The binder covers a largely hydrophobic, helical surface of a DUF721 domain-containing protein from Kosmotoga and reaches across to a neighbouring strand. It is a minibinder of 81 residues, built from four helices. All structures and binding effects described here come from computation rather than experiment.

Target: MKWNHQSLDKIFESLSGSNPFFKKLKVLLLQNNWEKIVGTPNAMHTQIENFFDGKLFVSADDGVWLNELRMREKEILKRIHEELHGDFVRKIIFIPKKSK

Starting binder: MSIEELAEEAEEKGSTLSEFAAMLGRFIVSQEQFDPEELAEEARESIEEAEDADDETGRQQKEFLRSFLDVVEEEIEEENS

Co-folded model of the target and the binder:
Amino acid sequence: MKWNHQSLDKIFESLSGSNPFFKKLKVLLLQNNWEKIVGTPNAMHTQIENFFDGKLFVSADDGVWLNELRMREKEILKRIHEELHGDFVRKIIFIPKKSK
Amino acid sequence: MSIEELAEEAEEKGSTLSEFAAMLGRFIVSQEQFDPEELAEEARESIEEAEDADDETGRQQKEFLRSFLDVVEEEIEEENS
């Protein structure tokens, strides 16, 4: 019998602390909160593409939006760290949007 | 939808860790933003890395990853049909 119920959220948090793949899943889900992190205009024109080795790969419709994010990188990283409750993301890599 | 929101939904349904993993897998592949074959390969690698762990955390990792992988592999199979 459980003395103190451990929620699924807490279990996932624990797993993400010890396994890089769980960190990746947590980071990829930032896409669903991206507007909160970068603001509405940026979120409408940018997207998370991938995450590995501490690097968050972000693309945009237009280079203007990448420049906006690049200028705010430290602020955005701080918000990401707050959202993830950890400093898993150390750098943002801006890449061109992949053609169809 | 965040991890916290998905976990809360799973808890309201009385879901197991495996069922939560399946929910997360379905949610991620439904985004169509991320390559399911790449996710599956990484999940398999993570399962292999967890095989050496014999504590509760290792057991929970494997339980989660197997259920997550099953869902992602189902998506890959549907895309190839």

The target offers Leu8, Ile11 and Phe12 at one end of this surface, Leu15, Phe21, Phe22 and Leu25 in the middle, and Leu28, Leu29 and the strand residue Ile48 beyond. Polar residues such as Ser18, Asn19, Lys24 and Asn32 line the edges. Each round mutates the running best, initially the starting binder.

## Round 1: position 43

Changing alanine 43 to tryptophan is expected to give a much weaker binder. Ala43, in the binder's third helix, rests against the target's Phe21. The variant has no reliably modelled placement, but a plausible reading is that an indole cannot fit where a methyl group sat.

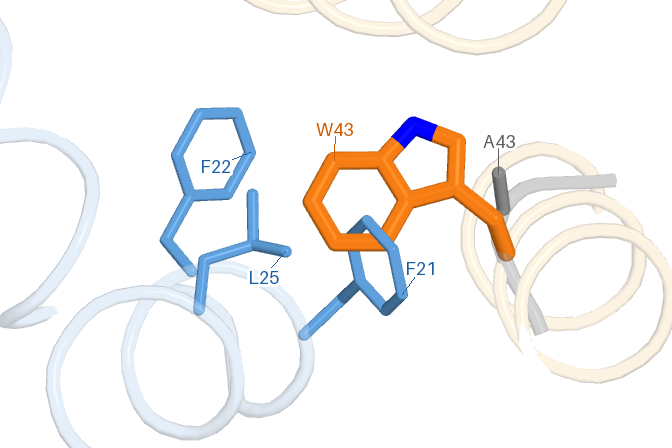
Alanine 43 to tryptophan, overlaid on the earlier pose near target Phe21, Phe22 and Leu25, with the old side chain gray, the new one orange and target residues blue. Here and below, any dashes link polar atoms that lie close in one sampled model; the description keeps to bonds found in a majority of the models.

## Round 2: position 65

The mutation of leucine 65 to methionine is expected to reduce affinity sharply. From the fourth helix, Leu65 contacts the target's Phe21 and Phe22. Methionine leaves the binding pose uncertain. Both are hydrophobic, so leucine's branched, less flexible shape may be what suits these rings.

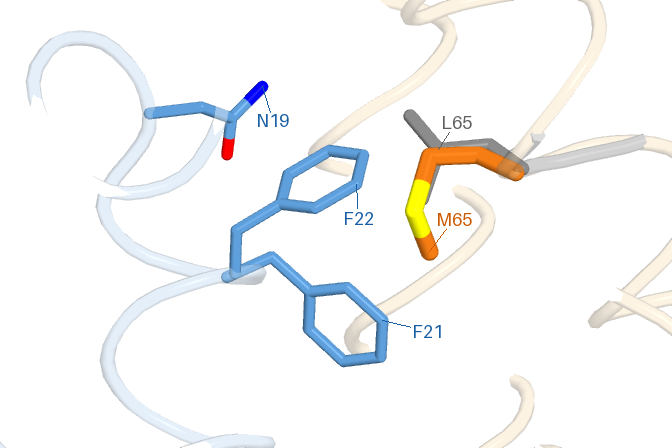
Leucine 65 to methionine, overlaid on the earlier pose by target Asn19, Phe21 and Phe22.

## Round 3: position 46

With serine 46 to threonine, the design is expected to be a much stronger binder. Ser46, in the third helix, hydrogen-bonds to target Asn19 and touches Phe21, whereas threonine simply leans on Asn19. Binder Gln61 also lets go of Asn19, while binder Glu4 gains a salt bridge to target Lys26. The extra methyl may improve the fit, though the local contacts hardly explain so large a gain. Thr46 joins the running best.

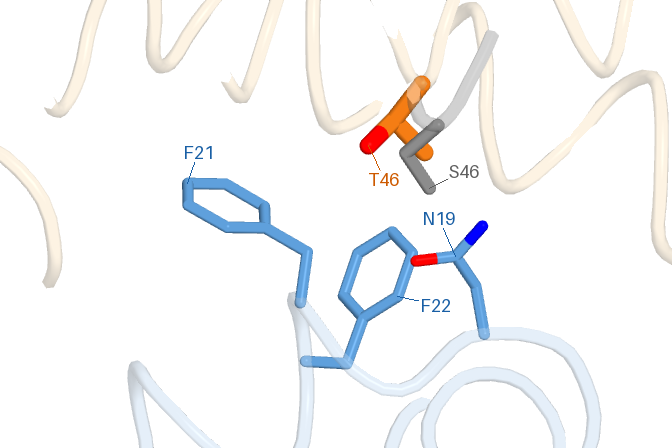
Serine 46 to threonine, with target Asn19, Phe21 and Phe22.

## Round 4: position 17

Shortening leucine 17 to valine is expected to reduce affinity. Leu17, in the second helix, lies against target Leu8 and Ile11. Valine only grazes them, probably for lack of reach. The binder shifts, and its Glu4 loses the salt bridge to target Lys26.

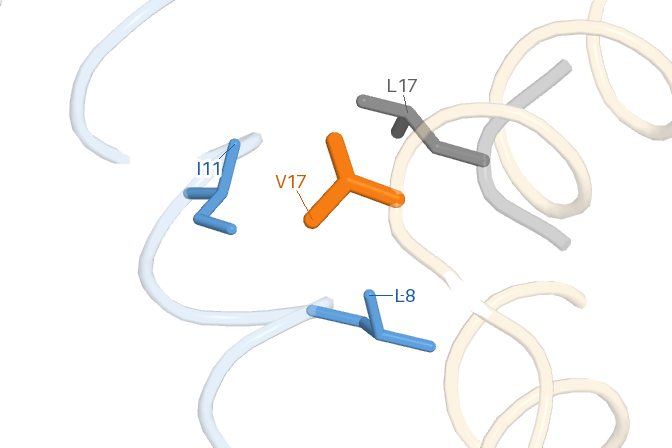
Leucine 17 to valine, with target Leu8 and Ile11.

## Round 5: position 17

Taking leucine 17 to arginine is also expected to make a weaker binder. Arginine keeps contact with target Ile11 but gives up Leu8, and the pose again moves. Length alone seems insufficient: a branched hydrocarbon tip probably suits this patch better than a charged one.

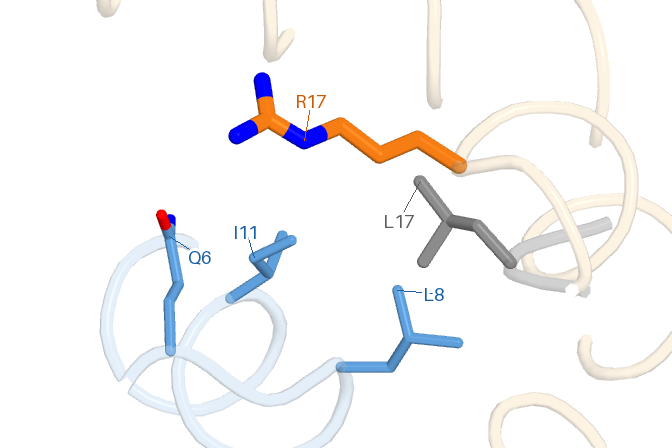
Leucine 17 to arginine, with target Gln6, Leu8 and Ile11.

## Round 6: positions 10 and 17

Alanine 10 to leucine, paired with leucine 17 to valine, is expected to reduce affinity. In the first helix, Ala10 only brushes target Leu8, and leucine finds no lasting partner. Val17 meets target Trp3 instead of Leu8 and Ile11. Enlarging position 10 apparently fails to compensate for shortening position 17.

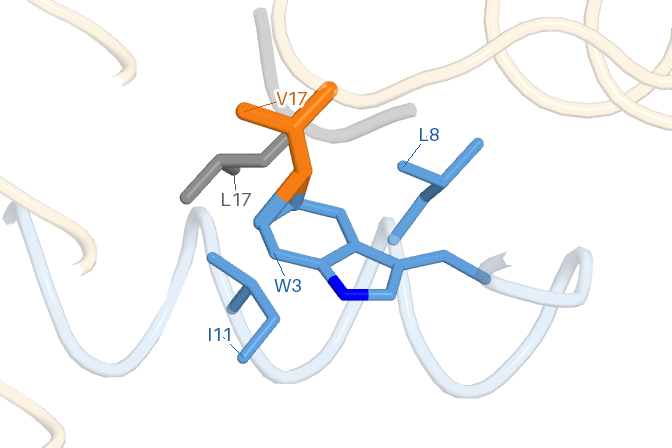
Leucine 17 to valine, with target Trp3, Leu8 and Ile11.

## Round 7: position 61

Switching glutamine 61 to methionine is expected to yield a far weaker binder. Gln61, in the fourth helix, lies along target Leu15 and Phe22 while hydrogen-bonding to Ser18. The variant cannot be placed with confidence. Methionine has similar length but no amide, which suggests that the polar tip matters.

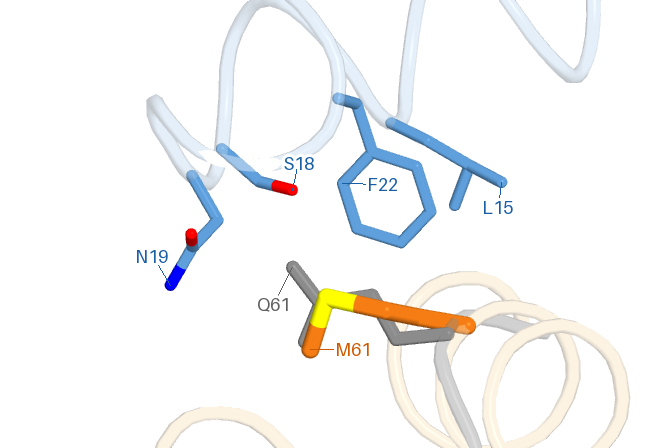
Glutamine 61 to methionine, overlaid on the earlier pose by target Leu15, Ser18, Asn19 and Phe22.

## Round 8: position 64

Mutating phenylalanine 64 to asparagine is expected to reduce affinity greatly. This fourth-helix ring spans target Phe12, Leu15 and Phe22. Asparagine retains Leu15 and Phe22 but loses Phe12, and the binder slides. A small amide probably both underfills this space and pays for being buried among nonpolar groups.

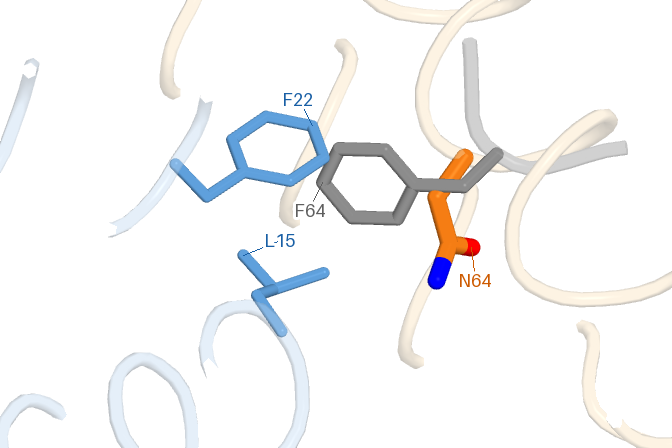
Phenylalanine 64 to asparagine, with the old binder overlaid on the new pose by target Leu15 and Phe22.

## Round 9: positions 64 and 68

Together, phenylalanine 64 to tyrosine and phenylalanine 68 to valine are expected to make a much weaker binder. Phe68, a turn along from Phe64, covers target Phe21 and Leu25. No dependable pose emerges. Tyr64 may bury a hydroxyl and Val68 may leave a cavity, but their effects cannot be separated.

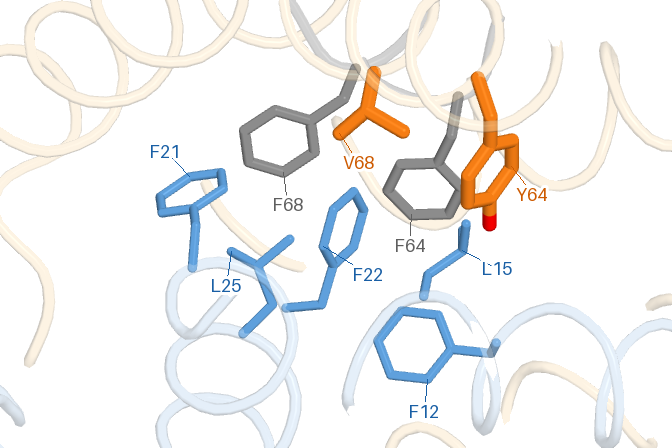
Phenylalanine 64 to tyrosine and phenylalanine 68 to valine, overlaid on the earlier pose by target Phe12, Leu15, Phe21, Phe22 and Leu25.

## Round 10: positions 11 and 27

Glutamate 11 to aspartate, combined with phenylalanine 27 to asparagine, is expected to enhance affinity. In the first helix, Asp11 preserves glutamate's contacts with target Ser7 and Leu8, including the hydrogen bond to the Leu8 backbone. In the second, Asn27 still touches target Leu29 and adds a hydrogen bond to Asn32, so an amide plausibly suits this boundary between nonpolar and polar surface.

Elsewhere, binder Glu38 gains a salt bridge to target Lys24 and Thr46 settles against Phe21, while the Glu4 bridge to Lys26 disappears. Neither mutation can take sole credit, and both enter the running best.

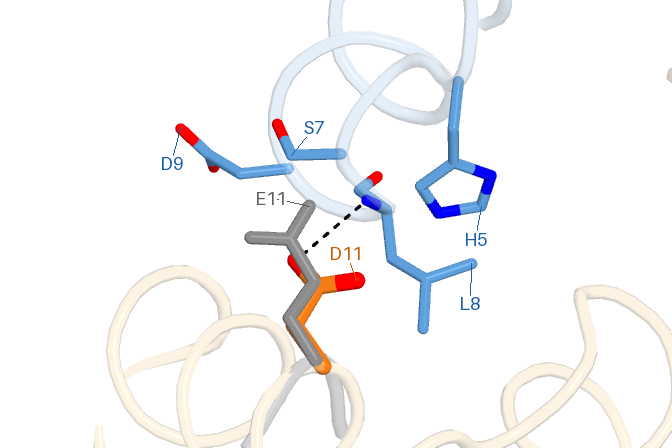
Glutamate 11 to aspartate, with target His5, Ser7, Leu8 and Asp9.

## Round 11: positions 11 and 60

A variant carrying aspartate 11 to leucine and glutamine 60 to valine is expected to be a weaker binder. Leu11 still touches target Leu8 but loses Ser7 and cannot accept the backbone hydrogen bond. In the fourth helix, position 60 trades target Ile11 for Trp3 and Leu15. The missing hydrogen bond is a reasonable suspect, though either mutation could be responsible.

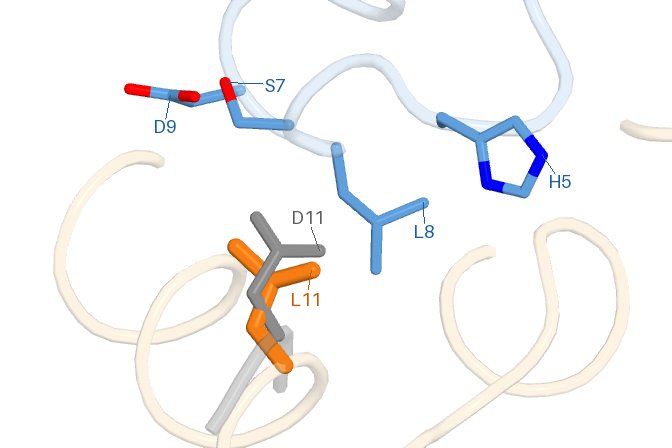
Aspartate 11 to leucine, with target His5, Ser7, Leu8 and Asp9.

## Round 12: position 31

Changing glutamine 31 to histidine is expected to leave affinity about the same. This binder loop residue touches the target's own Gln31 and hydrogen-bonds to Asn32. Histidine does both, suggesting that either polar group serves. The running best keeps glutamine.

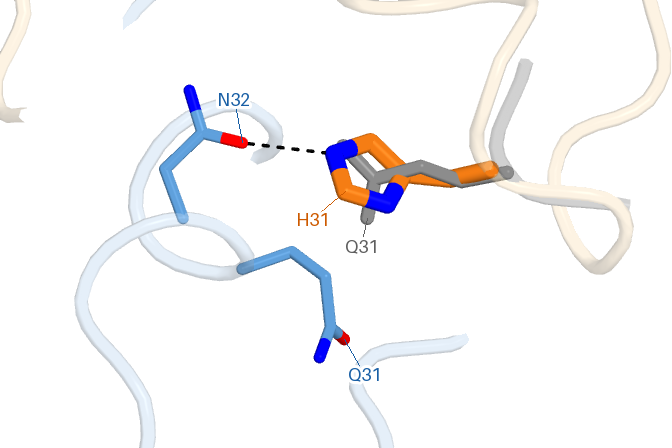
Binder glutamine 31 to histidine, with target Gln31 and Asn32.

## Round 13: position 68

With phenylalanine 68 to tyrosine, the design is expected to bind about as strongly as the running best. The ring still covers target Phe21 and Leu25, and the hydroxyl appears to be accommodated without gaining a target partner. Phe68 stays.

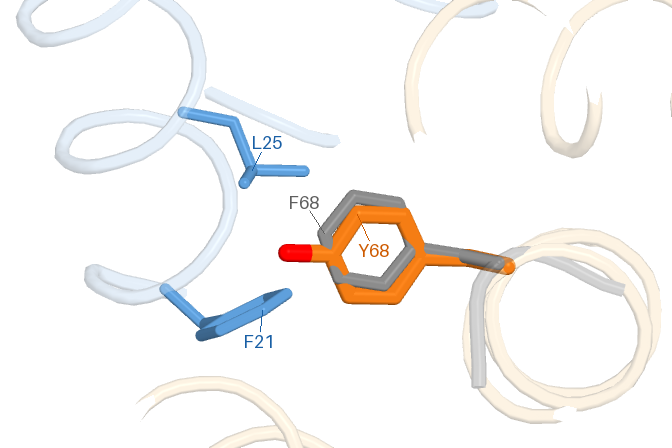
Phenylalanine 68 to tyrosine, with target Phe21 and Leu25.

## Round 14: position 28

Enlarging isoleucine 28 to tryptophan is expected to reduce affinity steeply. Ile28, in the second helix, fits against target Leu25 and Leu29. Tryptophan keeps only Leu25, and binder Leu24 and Asn27 also lose touch with Leu29. The bulky ring probably props this helix away from the target.

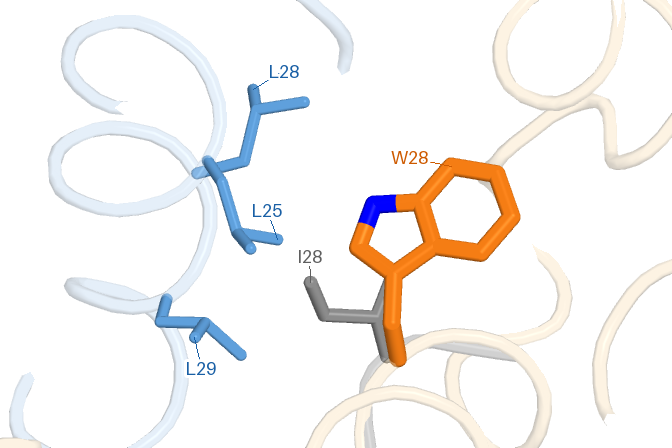
Isoleucine 28 to tryptophan, with target Leu25, Leu28 and Leu29.

## Round 15: positions 6 and 65

The pairing of leucine 6 to asparagine with leucine 65 to tyrosine is expected to be a far weaker binder. Leu6, in the first helix, scarcely reaches target Asn32, whereas Leu65 sits against Phe21 and Phe22. The variant has no trustworthy pose. Tyrosine may be the wrong shape, as methionine seemed to be, but Asn6 could also unsettle the binder's fold.

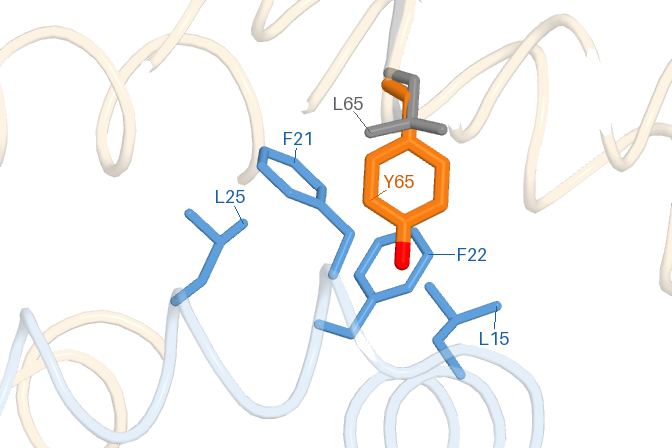
Leucine 65 to tyrosine, overlaid on the earlier pose by target Leu15, Phe21, Phe22 and Leu25.

## Round 16: positions 24 and 46

Leucine 24 to valine, together with threonine 46 to asparagine, is expected to have little effect on affinity. In the second helix, Leu24 contacts target Leu29, while valine only skims Leu25 and Leu29. Asn46 keeps target Phe21 and adds a hydrogen bond to Asn19, but binder Asn27 loses its bond to Asn32. Gains and losses may cancel, and neither mutation is kept.

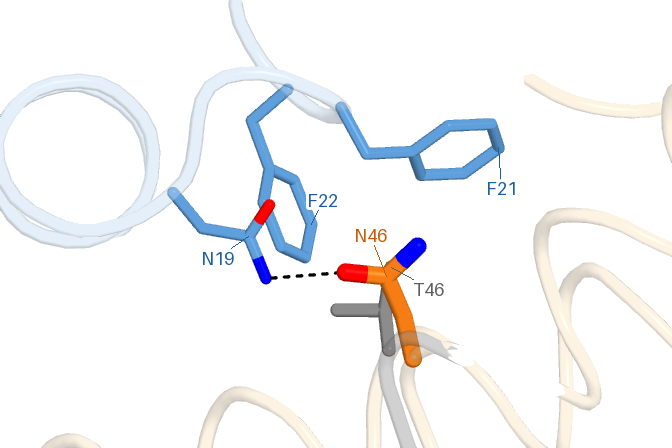
Threonine 46 to asparagine, with target Asn19, Phe21 and Phe22.

## Round 17: positions 15 and 61

Combining serine 15 to leucine with glutamine 61 to alanine is expected to reduce affinity severely. The binder's loop residue 15 exchanges a faint contact with target Leu8 for a backbone hydrogen bond to Trp3. Ala61 keeps target Leu15 but loses Phe22 and Ser18, and the binder shifts. This fits a need for glutamine's reach and amide, although the loop mutation may contribute.

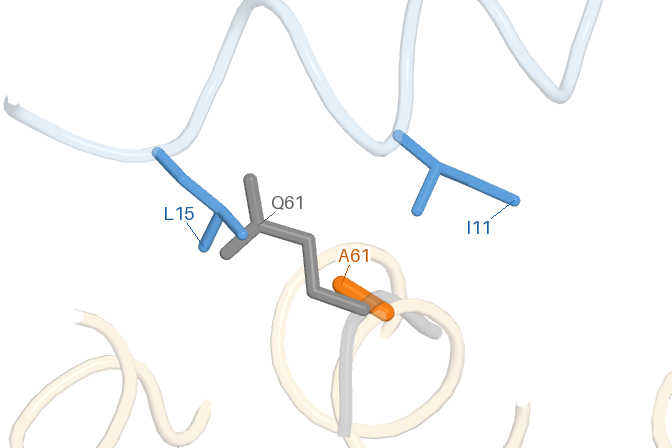
Glutamine 61 to alanine, with the old binder overlaid on the new pose by target Ile11 and Leu15.

## Round 18: position 34

Swapping phenylalanine 34 to leucine is expected to produce a much weaker binder. From the loop after the second helix, Phe34 bridges target Leu28 and the strand residues Ile48 and Glu49. Leucine contacts Leu28 and Leu29 instead, and the binder adopts a different pose. The ring seems to anchor the binder to the strand.

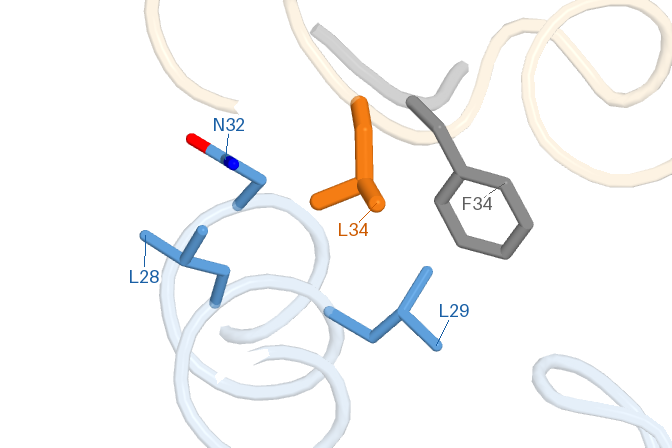
Phenylalanine 34 to leucine, with the old binder overlaid on the new pose by target Leu28, Leu29 and Asn32.

## Round 19: positions 61 and 68

Glutamine 61 to alanine plus phenylalanine 68 to tyrosine is expected to reduce affinity greatly. Tyr68 retains target Phe21 and Leu25. Ala61 touches Ile11 and Leu15 in a shifted pose, abandoning Phe22 and Ser18. Since Tyr68 alone changes little, the loss of Gln61 is the likely cause.

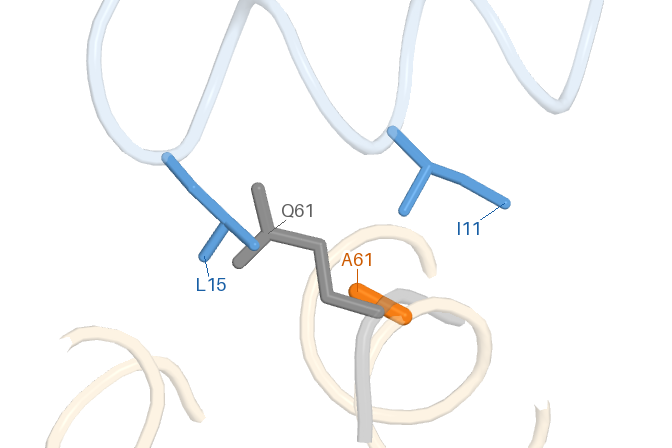
Glutamine 61 to alanine, with the old binder overlaid on the new pose by target Ile11 and Leu15.

## The final design and what the target wants

The overall best comes from round 10 and carries serine 46 to threonine, glutamate 11 to aspartate and phenylalanine 27 to asparagine. Its interface is confidently modelled, and it is expected to be a much stronger binder than the starting design.

Final binder: MSIEELAEEADEKGSTLSEFAAMLGRNIVSQEQFDPEELAEEARETIEEAEDADDETGRQQKEFLRSFLDVVEEEIEEENS

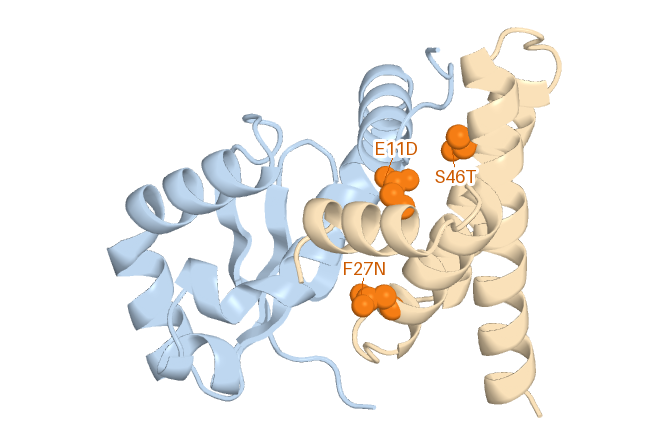
The final complex, with the target pale blue, the binder pale orange and side chains that differ from the start as orange spheres.

The predictions favor a closely fitted hydrophobic centre. The binder's Phe64 covers target Phe12, Leu15, Phe22 and Leu25, while a small Ala43, a branched Leu65 and either phenylalanine or tyrosine at 68 surround target Phe21. On the flanks, they favor Leu17 against target Leu8 and Ile11, Ile28 against Leu25 and Leu29, and Phe34 reaching the strand.

At the edges, the predictions favor polar side chains with suitable reach, especially Gln61 bonding to target Ser18. Threonine is preferred to serine at 46. Asp11, bonded to the target's Leu8 backbone, and Asn27, bonded to Asn32, are favored as a pair, and position 31 accepts glutamine or histidine.

The predictions argue against tryptophan at 43 or 28, shorter side chains at 17, 34, 61 or 64, and a charge at 17. Even methionine at 61 or 65 is disfavored, so hydrophobicity appears to be no substitute for matching this target's shape and hydrogen-bond partners.